Scientist: The target is the TFIIS central domain of human PHD finger protein 3, and the binder is an antibody Fv.

Target: IRQSVRHSLKDILMKRLTDSNLKVPEEKAAKVATKIEKELFSFFRDTDAKYKNKYRSLMFNLKDPKNNILFKKVLKGEVTPDHLIRMSPEELASKELAAWRRRENRHTIEMIEKEQREVE

Starting design: VH: QVQLVQSGAEVKKPGSSVKVSCKASGYTSIRYLFSWVRQAPGQGLEYLGIILLSRITTNYNEKFKGRVTITADKSTSTAYMELSSLRSEDTAVYYCAREPHPLFPYEPDVMVWGQGTMVTVSS VL: DVVMTQSPLSLPVTLGQPASISCRSSQSDFGSYGYSSFYWFQQRPGQSPRRLIYEGILQDSGVPDRFSGSGSGTDFTLKISRVEAEDVGVYYCMQSPELSLTFGQGTKLEIK

How does it sit?

Colleague: The structures and the direction of every binding change are computed, with no measurement to confirm them. Numbering is sequential along each chain; binder residues carry VH or VL, and target residues go unprefixed.

VH L103 lies against W100, and VH D109 forms a salt bridge with R56. VL I57 and VL L58 cover a helical surface around Y55, while VL E55 pairs with K63.

Scientist: What does the first trial, VH R31→H / VH L103→Y / VL G31→Y, do?

Colleague: It ranks higher and is carried forward. VH Y103 keeps the W100 contact and a backbone hydrogen bond to R101, and its ring also reaches F60 and L97. VH H31 only grazes N105, where arginine met I112, and VL Y31 adds contact with P65. The pose also shifts, and no single change can take the credit.

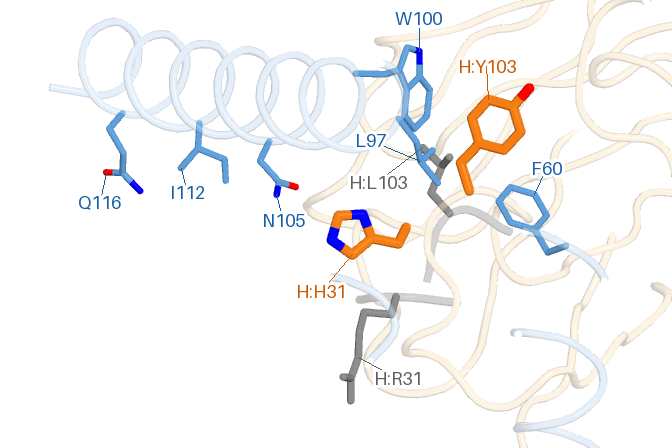
VH L103→Y / VH R31→H with F60, L97, W100, N105 and I112; old side chains are gray, new ones orange and target residues blue. These views use one predicted model apiece and draw its polar contacts as dashes; the text counts only contacts that most of the models share.

Scientist: And VH L52→Y?

Colleague: It is predicted to be helpful and is kept. Leucine hardly reaches E104, whereas tyrosine lies against W100 and E104 and hydrogen-bonds to the latter. A ring tipped with a hydroxyl probably suits this part aromatic, part acidic patch.

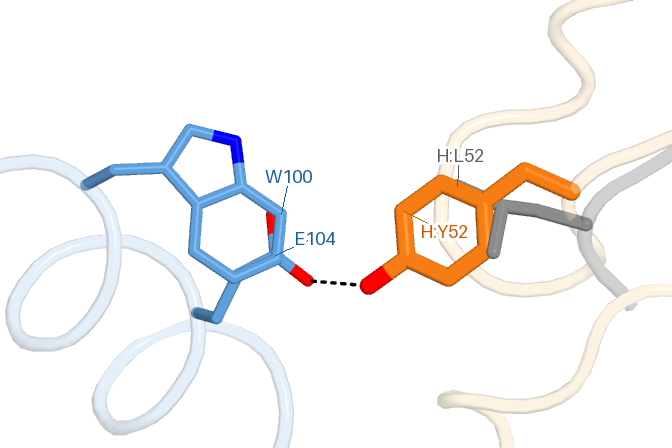
VH L52→Y beside W100 and E104, with the old binder laid onto the new pose.

Scientist: What about VL F30→L?

Colleague: It ranks about level and is not adopted. Phenylalanine touches I12, K15, K63 and P65; leucine touches D11 and I12. New contacts from neighboring binder residues to K15 and K63 may compensate.

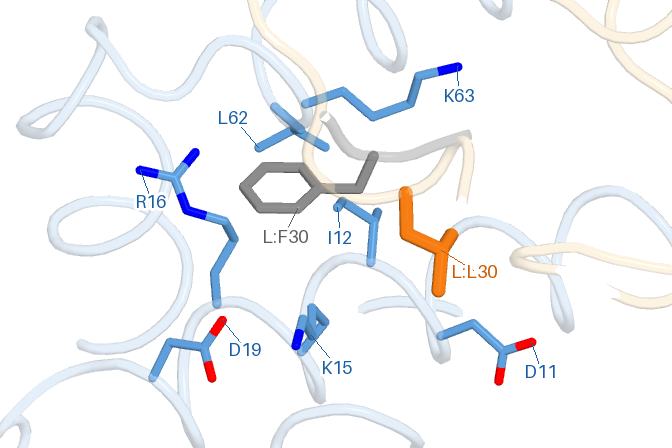
VL F30→L near D11, I12, K15 and K63.

Scientist: How does VL Y31→Q fare?

Colleague: It ranks higher, giving the best design so far. Tyrosine by now only brushes P65, and glutamine merely skims K63 and P65, so the contacts don't explain the gain.

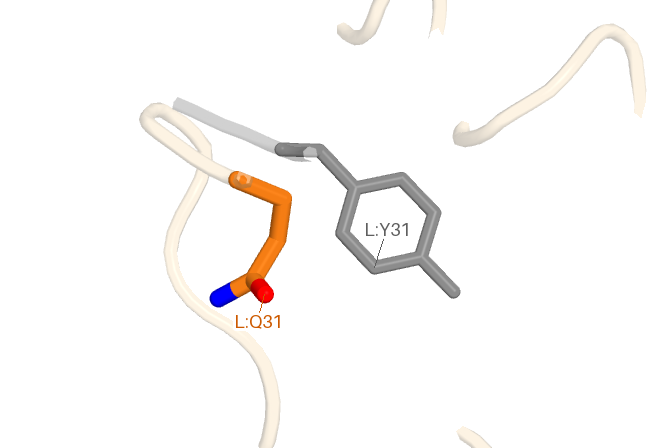
VL Y31→Q, with no target residue close enough to draw.

Scientist: And VH Y52→L / VH Y103→L / VL Y35→F?

Colleague: That ranks far lower and is dropped. VH L52 loses W100 and E104, VH L103 loses L97, and VL F35 keeps F60 while adding D64 and P65. Losing the VH rings is a plausible cause, but this trial can't apportion the damage.

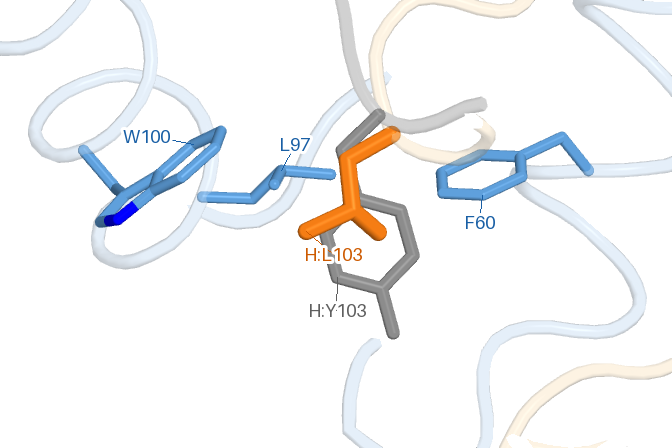
VH Y103→L with F60, L97 and W100.

Scientist: What does VL Y35→M do?

Colleague: It is predicted to be very harmful, so tyrosine stays. The ring rests against F60, which methionine scarcely reaches. A flexible chain seems a poor substitute for a flat aromatic face here.

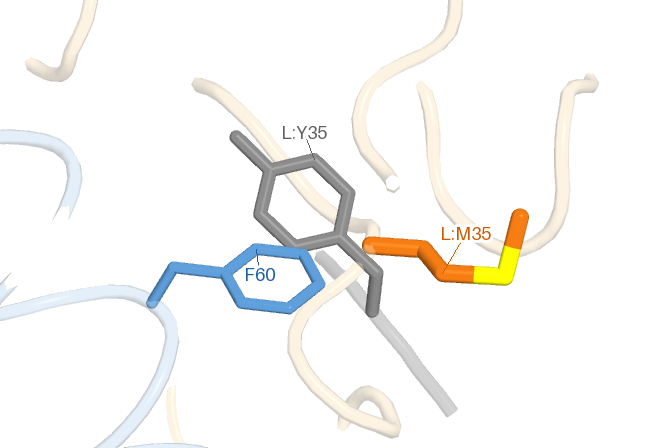
VL Y35→M beside F60.

Scientist: And VL L58→A?

Colleague: It ranks far lower. Leucine sits against K52 and Y55, and with alanine no reliable pose emerges. The larger hydrophobic side chain may anchor this loop, though there are no new contacts to compare.

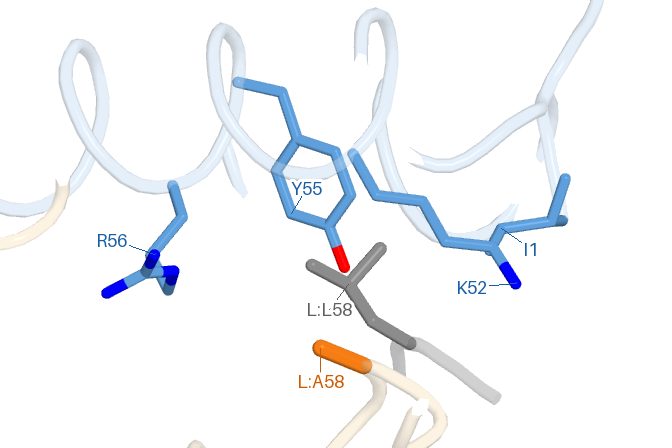
VL L58→A with I1, K52, Y55 and R56.

Scientist: What about VL Y33→N?

Colleague: It is predicted to be harmless, but isn't kept. Tyrosine only grazes P65 and asparagine makes no lasting contact, so there is apparently little to lose.

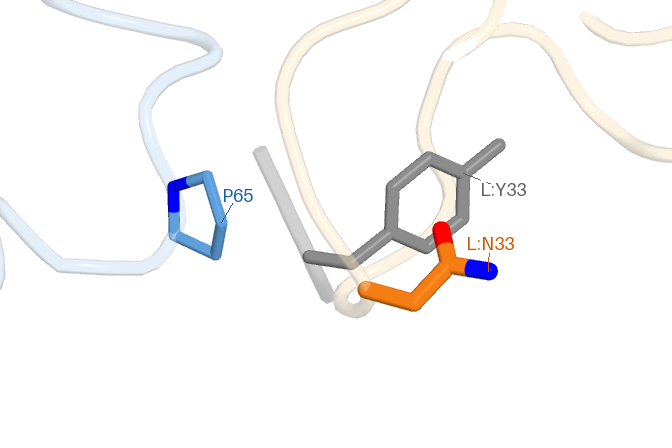
VL Y33→N near P65.

Scientist: How does VH S54→L compare?

Colleague: It ranks lower than the best design so far. Serine hydrogen-bonds to E104 and has a backbone hydrogen bond with H107. Leucine instead presses against E104, H107 and T108, and VH H31 loses its bonds to E104 and T108. Added bulk seemingly can't repay the disturbed polar network.

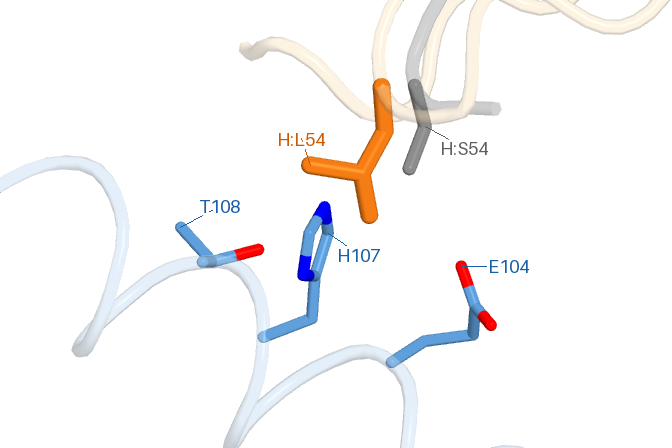
VH S54→L with E104, H107 and T108.

Scientist: And VL I57→V?

Colleague: The change is predicted to be harmful. Valine, one carbon smaller, keeps S4 and Y55 but loses V5, suggesting that reach matters. The distant VH H31 also loses contacts, so the cause may not be purely local.

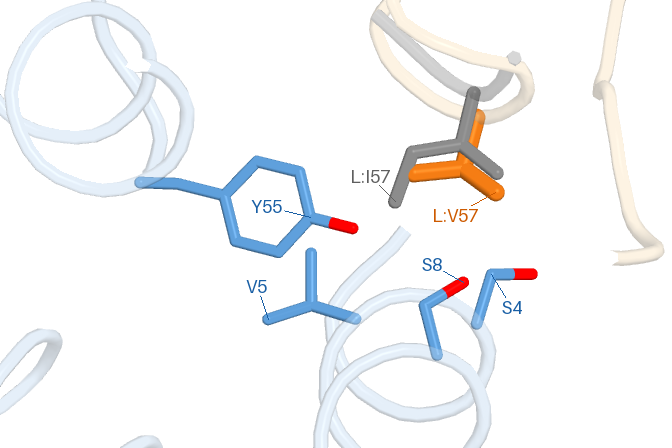
VL I57→V with S4, V5, S8 and Y55.

Scientist: What happens with VH Y52→H / VL F30→R / VL Y35→W?

Colleague: This trial ranks far lower, and the pose is different. VH H52 lets go of W100 and E104. VL R30 trades packing against D11, I12, K15 and K63 for a backbone hydrogen bond to K15, and VL W35 leaves F60 for S4 and H7. Which change drives the rearrangement is unresolved.

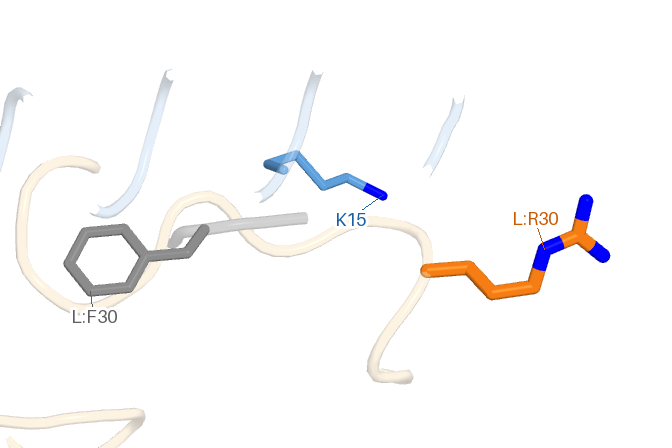
VL F30→R near K15, with the old binder laid onto the new pose.

Scientist: And VH H101→F / VL I57→F / VL L58→F?

Colleague: Together they rank about the same and aren't adopted. VH F101 still meets W100, VL F57 retains S4, V5 and Y55, and VL F58 adds I1 and V5 to K52 and Y55. Meanwhile VH Y103 loses L97 and W100, so gains and losses may cancel.

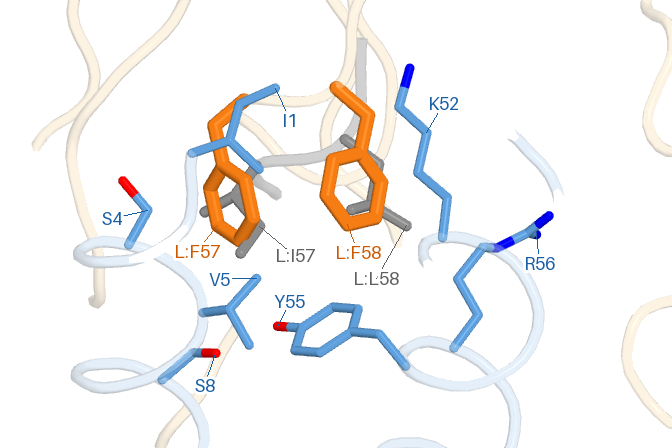
VL I57→F / VL L58→F with I1, S4, V5, K52 and Y55.

Scientist: What about VH D109→N / VL I57→F / VL L58→F?

Colleague: That combination ranks lower. Neutral VH N109 still touches R56 but cannot form aspartate's salt bridge. VL F57 adds S8, and VL F58 again adds I1 and V5. The lost charge is a reasonable suspect, but the previous trial also changes VH H101, so the comparison doesn't isolate it.

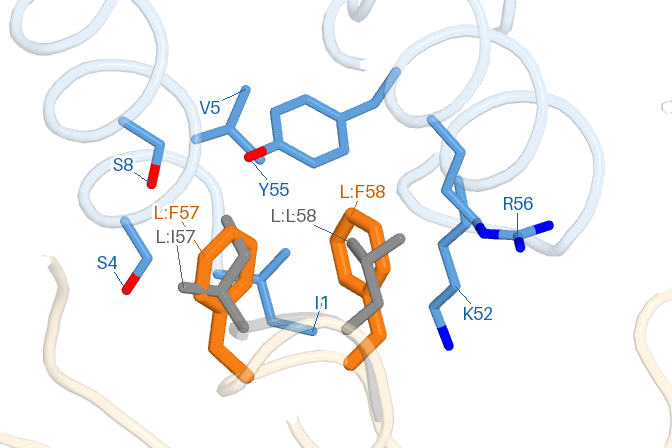
VL I57→F / VL L58→F with I1, V5, S8, Y55 and R56.

Scientist: And VH Y103→L by itself?

Colleague: It is predicted to be harmful. Leucine keeps F60, W100 and the backbone bond to R101 but misses L97, and VH Y52 slips off W100. This isolates a benefit of tyrosine, probably from filling the hydrophobic patch more fully.

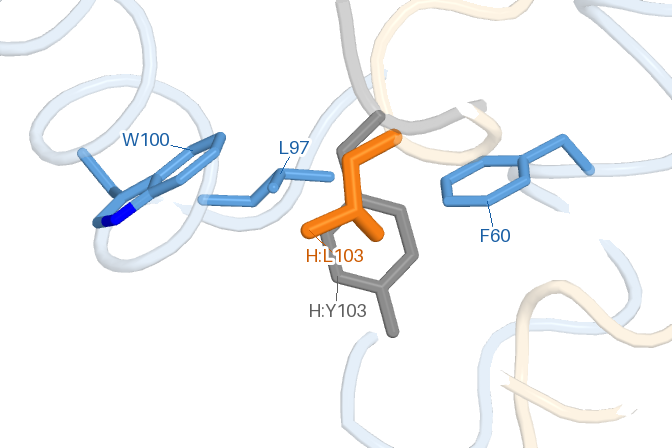
VH Y103→L beside F60, L97 and W100.

Scientist: How about VL L58→F alone?

Colleague: It ranks lower, although the ring adds I1 and V5 to leucine's K52 and Y55. Nearby, VL E55 switches its salt bridge from K63 to R56. With alanine also ranking lower, fit appears to matter more than sheer size.

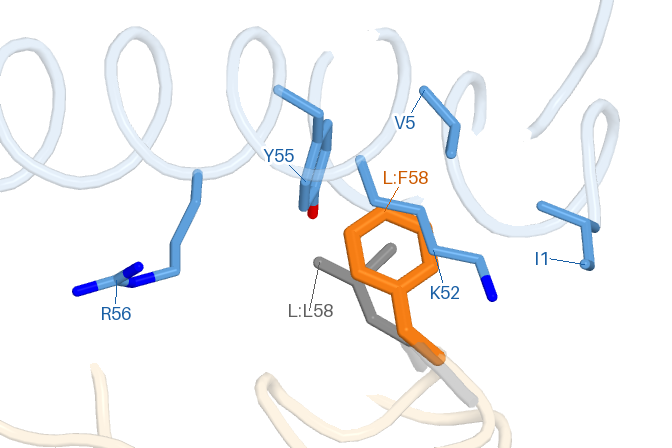
VL L58→F with I1, V5, K52, Y55 and R56.

Scientist: What does VL Q31→D do?

Colleague: It is predicted to be harmless, and glutamine stays. In place of glancing contacts with K63 and P65, aspartate forms a salt bridge with K15. It also approaches D19, whose like charge may offset the attraction.

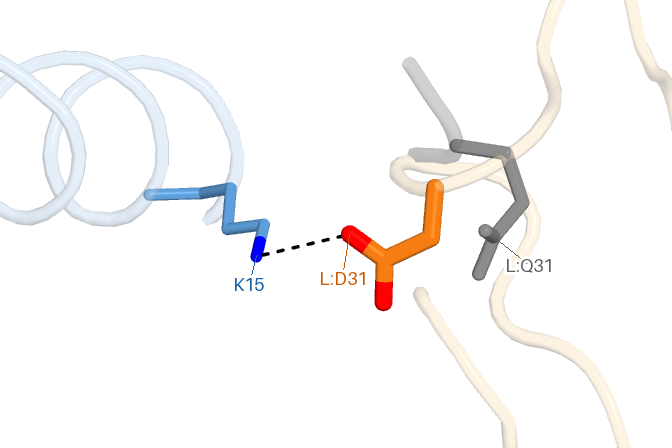
VL Q31→D beside K15.

Scientist: And VL Q31→V?

Colleague: Valine ranks lower. It skims K63 and P65 as glutamine does, so local contacts offer no explanation. Since glutamine also outranks tyrosine and ties with aspartate, this position may prefer a strongly polar side chain that is comfortable in water.

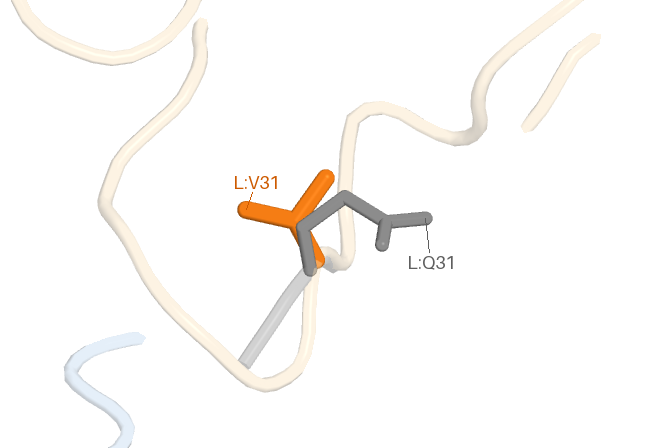
VL Q31→V, with no target residue near enough to show.

Scientist: How does VL F30→Y fare?

Colleague: It ties, roughly, with the best design so far and isn't kept. Both rings lie against D11, I12, K15 and K63, and the hydroxyl appears to add little.

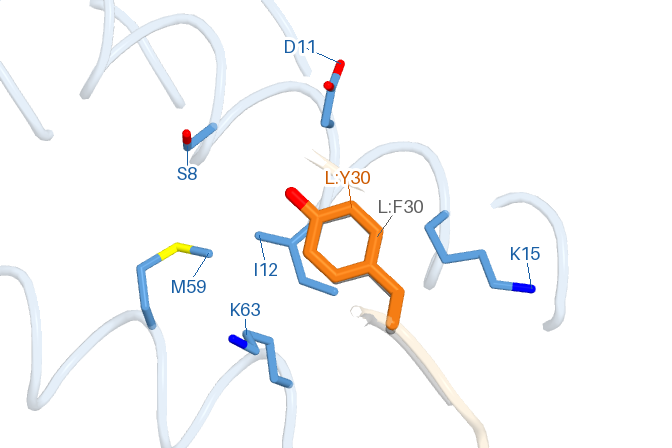
VL F30→Y with D11, I12, K15 and K63.

Scientist: And VH R55→Y?

Colleague: It ranks lower. Tyrosine keeps the H107 contact but replaces the salt bridge to E104 with a hydrogen bond and packing, while VH H31 loses its own bond to E104. A positive charge probably suits that carboxylate better.

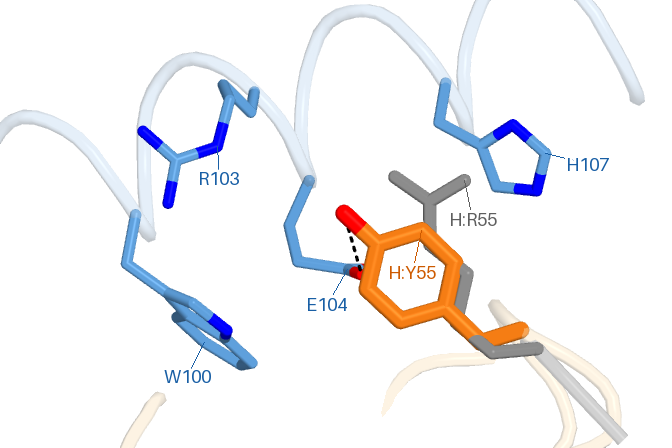
VH R55→Y with W100, R103, E104 and H107.

Scientist: Which design comes out best overall?

Colleague: The one from the fourth trial, which ranks far higher than the start and has a confidently predicted interface. It carries VH R31→H / VH L52→Y / VH L103→Y / VL G31→Q.

Final design: VH: QVQLVQSGAEVKKPGSSVKVSCKASGYTSIHYLFSWVRQAPGQGLEYLGIIYLSRITTNYNEKFKGRVTITADKSTSTAYMELSSLRSEDTAVYYCAREPHPYFPYEPDVMVWGQGTMVTVSS VL: DVVMTQSPLSLPVTLGQPASISCRSSQSDFQSYGYSSFYWFQQRPGQSPRRLIYEGILQDSGVPDRFSGSGSGTDFTLKISRVEAEDVGVYYCMQSPELSLTFGQGTKLEIK

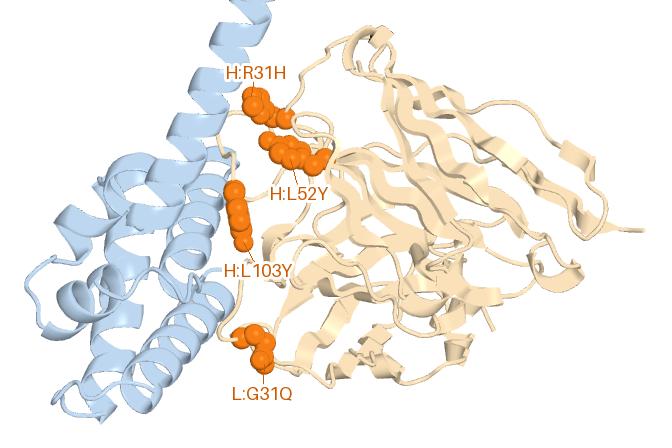
The whole final complex, with the target pale blue, the binder pale orange and side chains that differ from the start as orange spheres.

Scientist: So what does this target want from a binder?

Colleague: The predictions favor tyrosines around F60, L97 and W100: VH Y52, VH Y103 and VL Y35. Around E104 they favor hydrogen-bond donors and positive charge, with small VH S54 and basic VH R55. VH H31 joins that network and VH D109 pairs with R56, though neither is varied alone. Near Y55, they favor the branched hydrophobic side chains of VL I57 and VL L58.

VL position 31 does best with glutamine or aspartate, while VL F30 tolerates leucine or tyrosine and VL Y33 tolerates asparagine. The predictions argue against swapping the central tyrosines for aliphatic side chains, trading polar bonds to E104 for bulk, trimming VL I57 or VL L58, or enlarging VL L58 alone.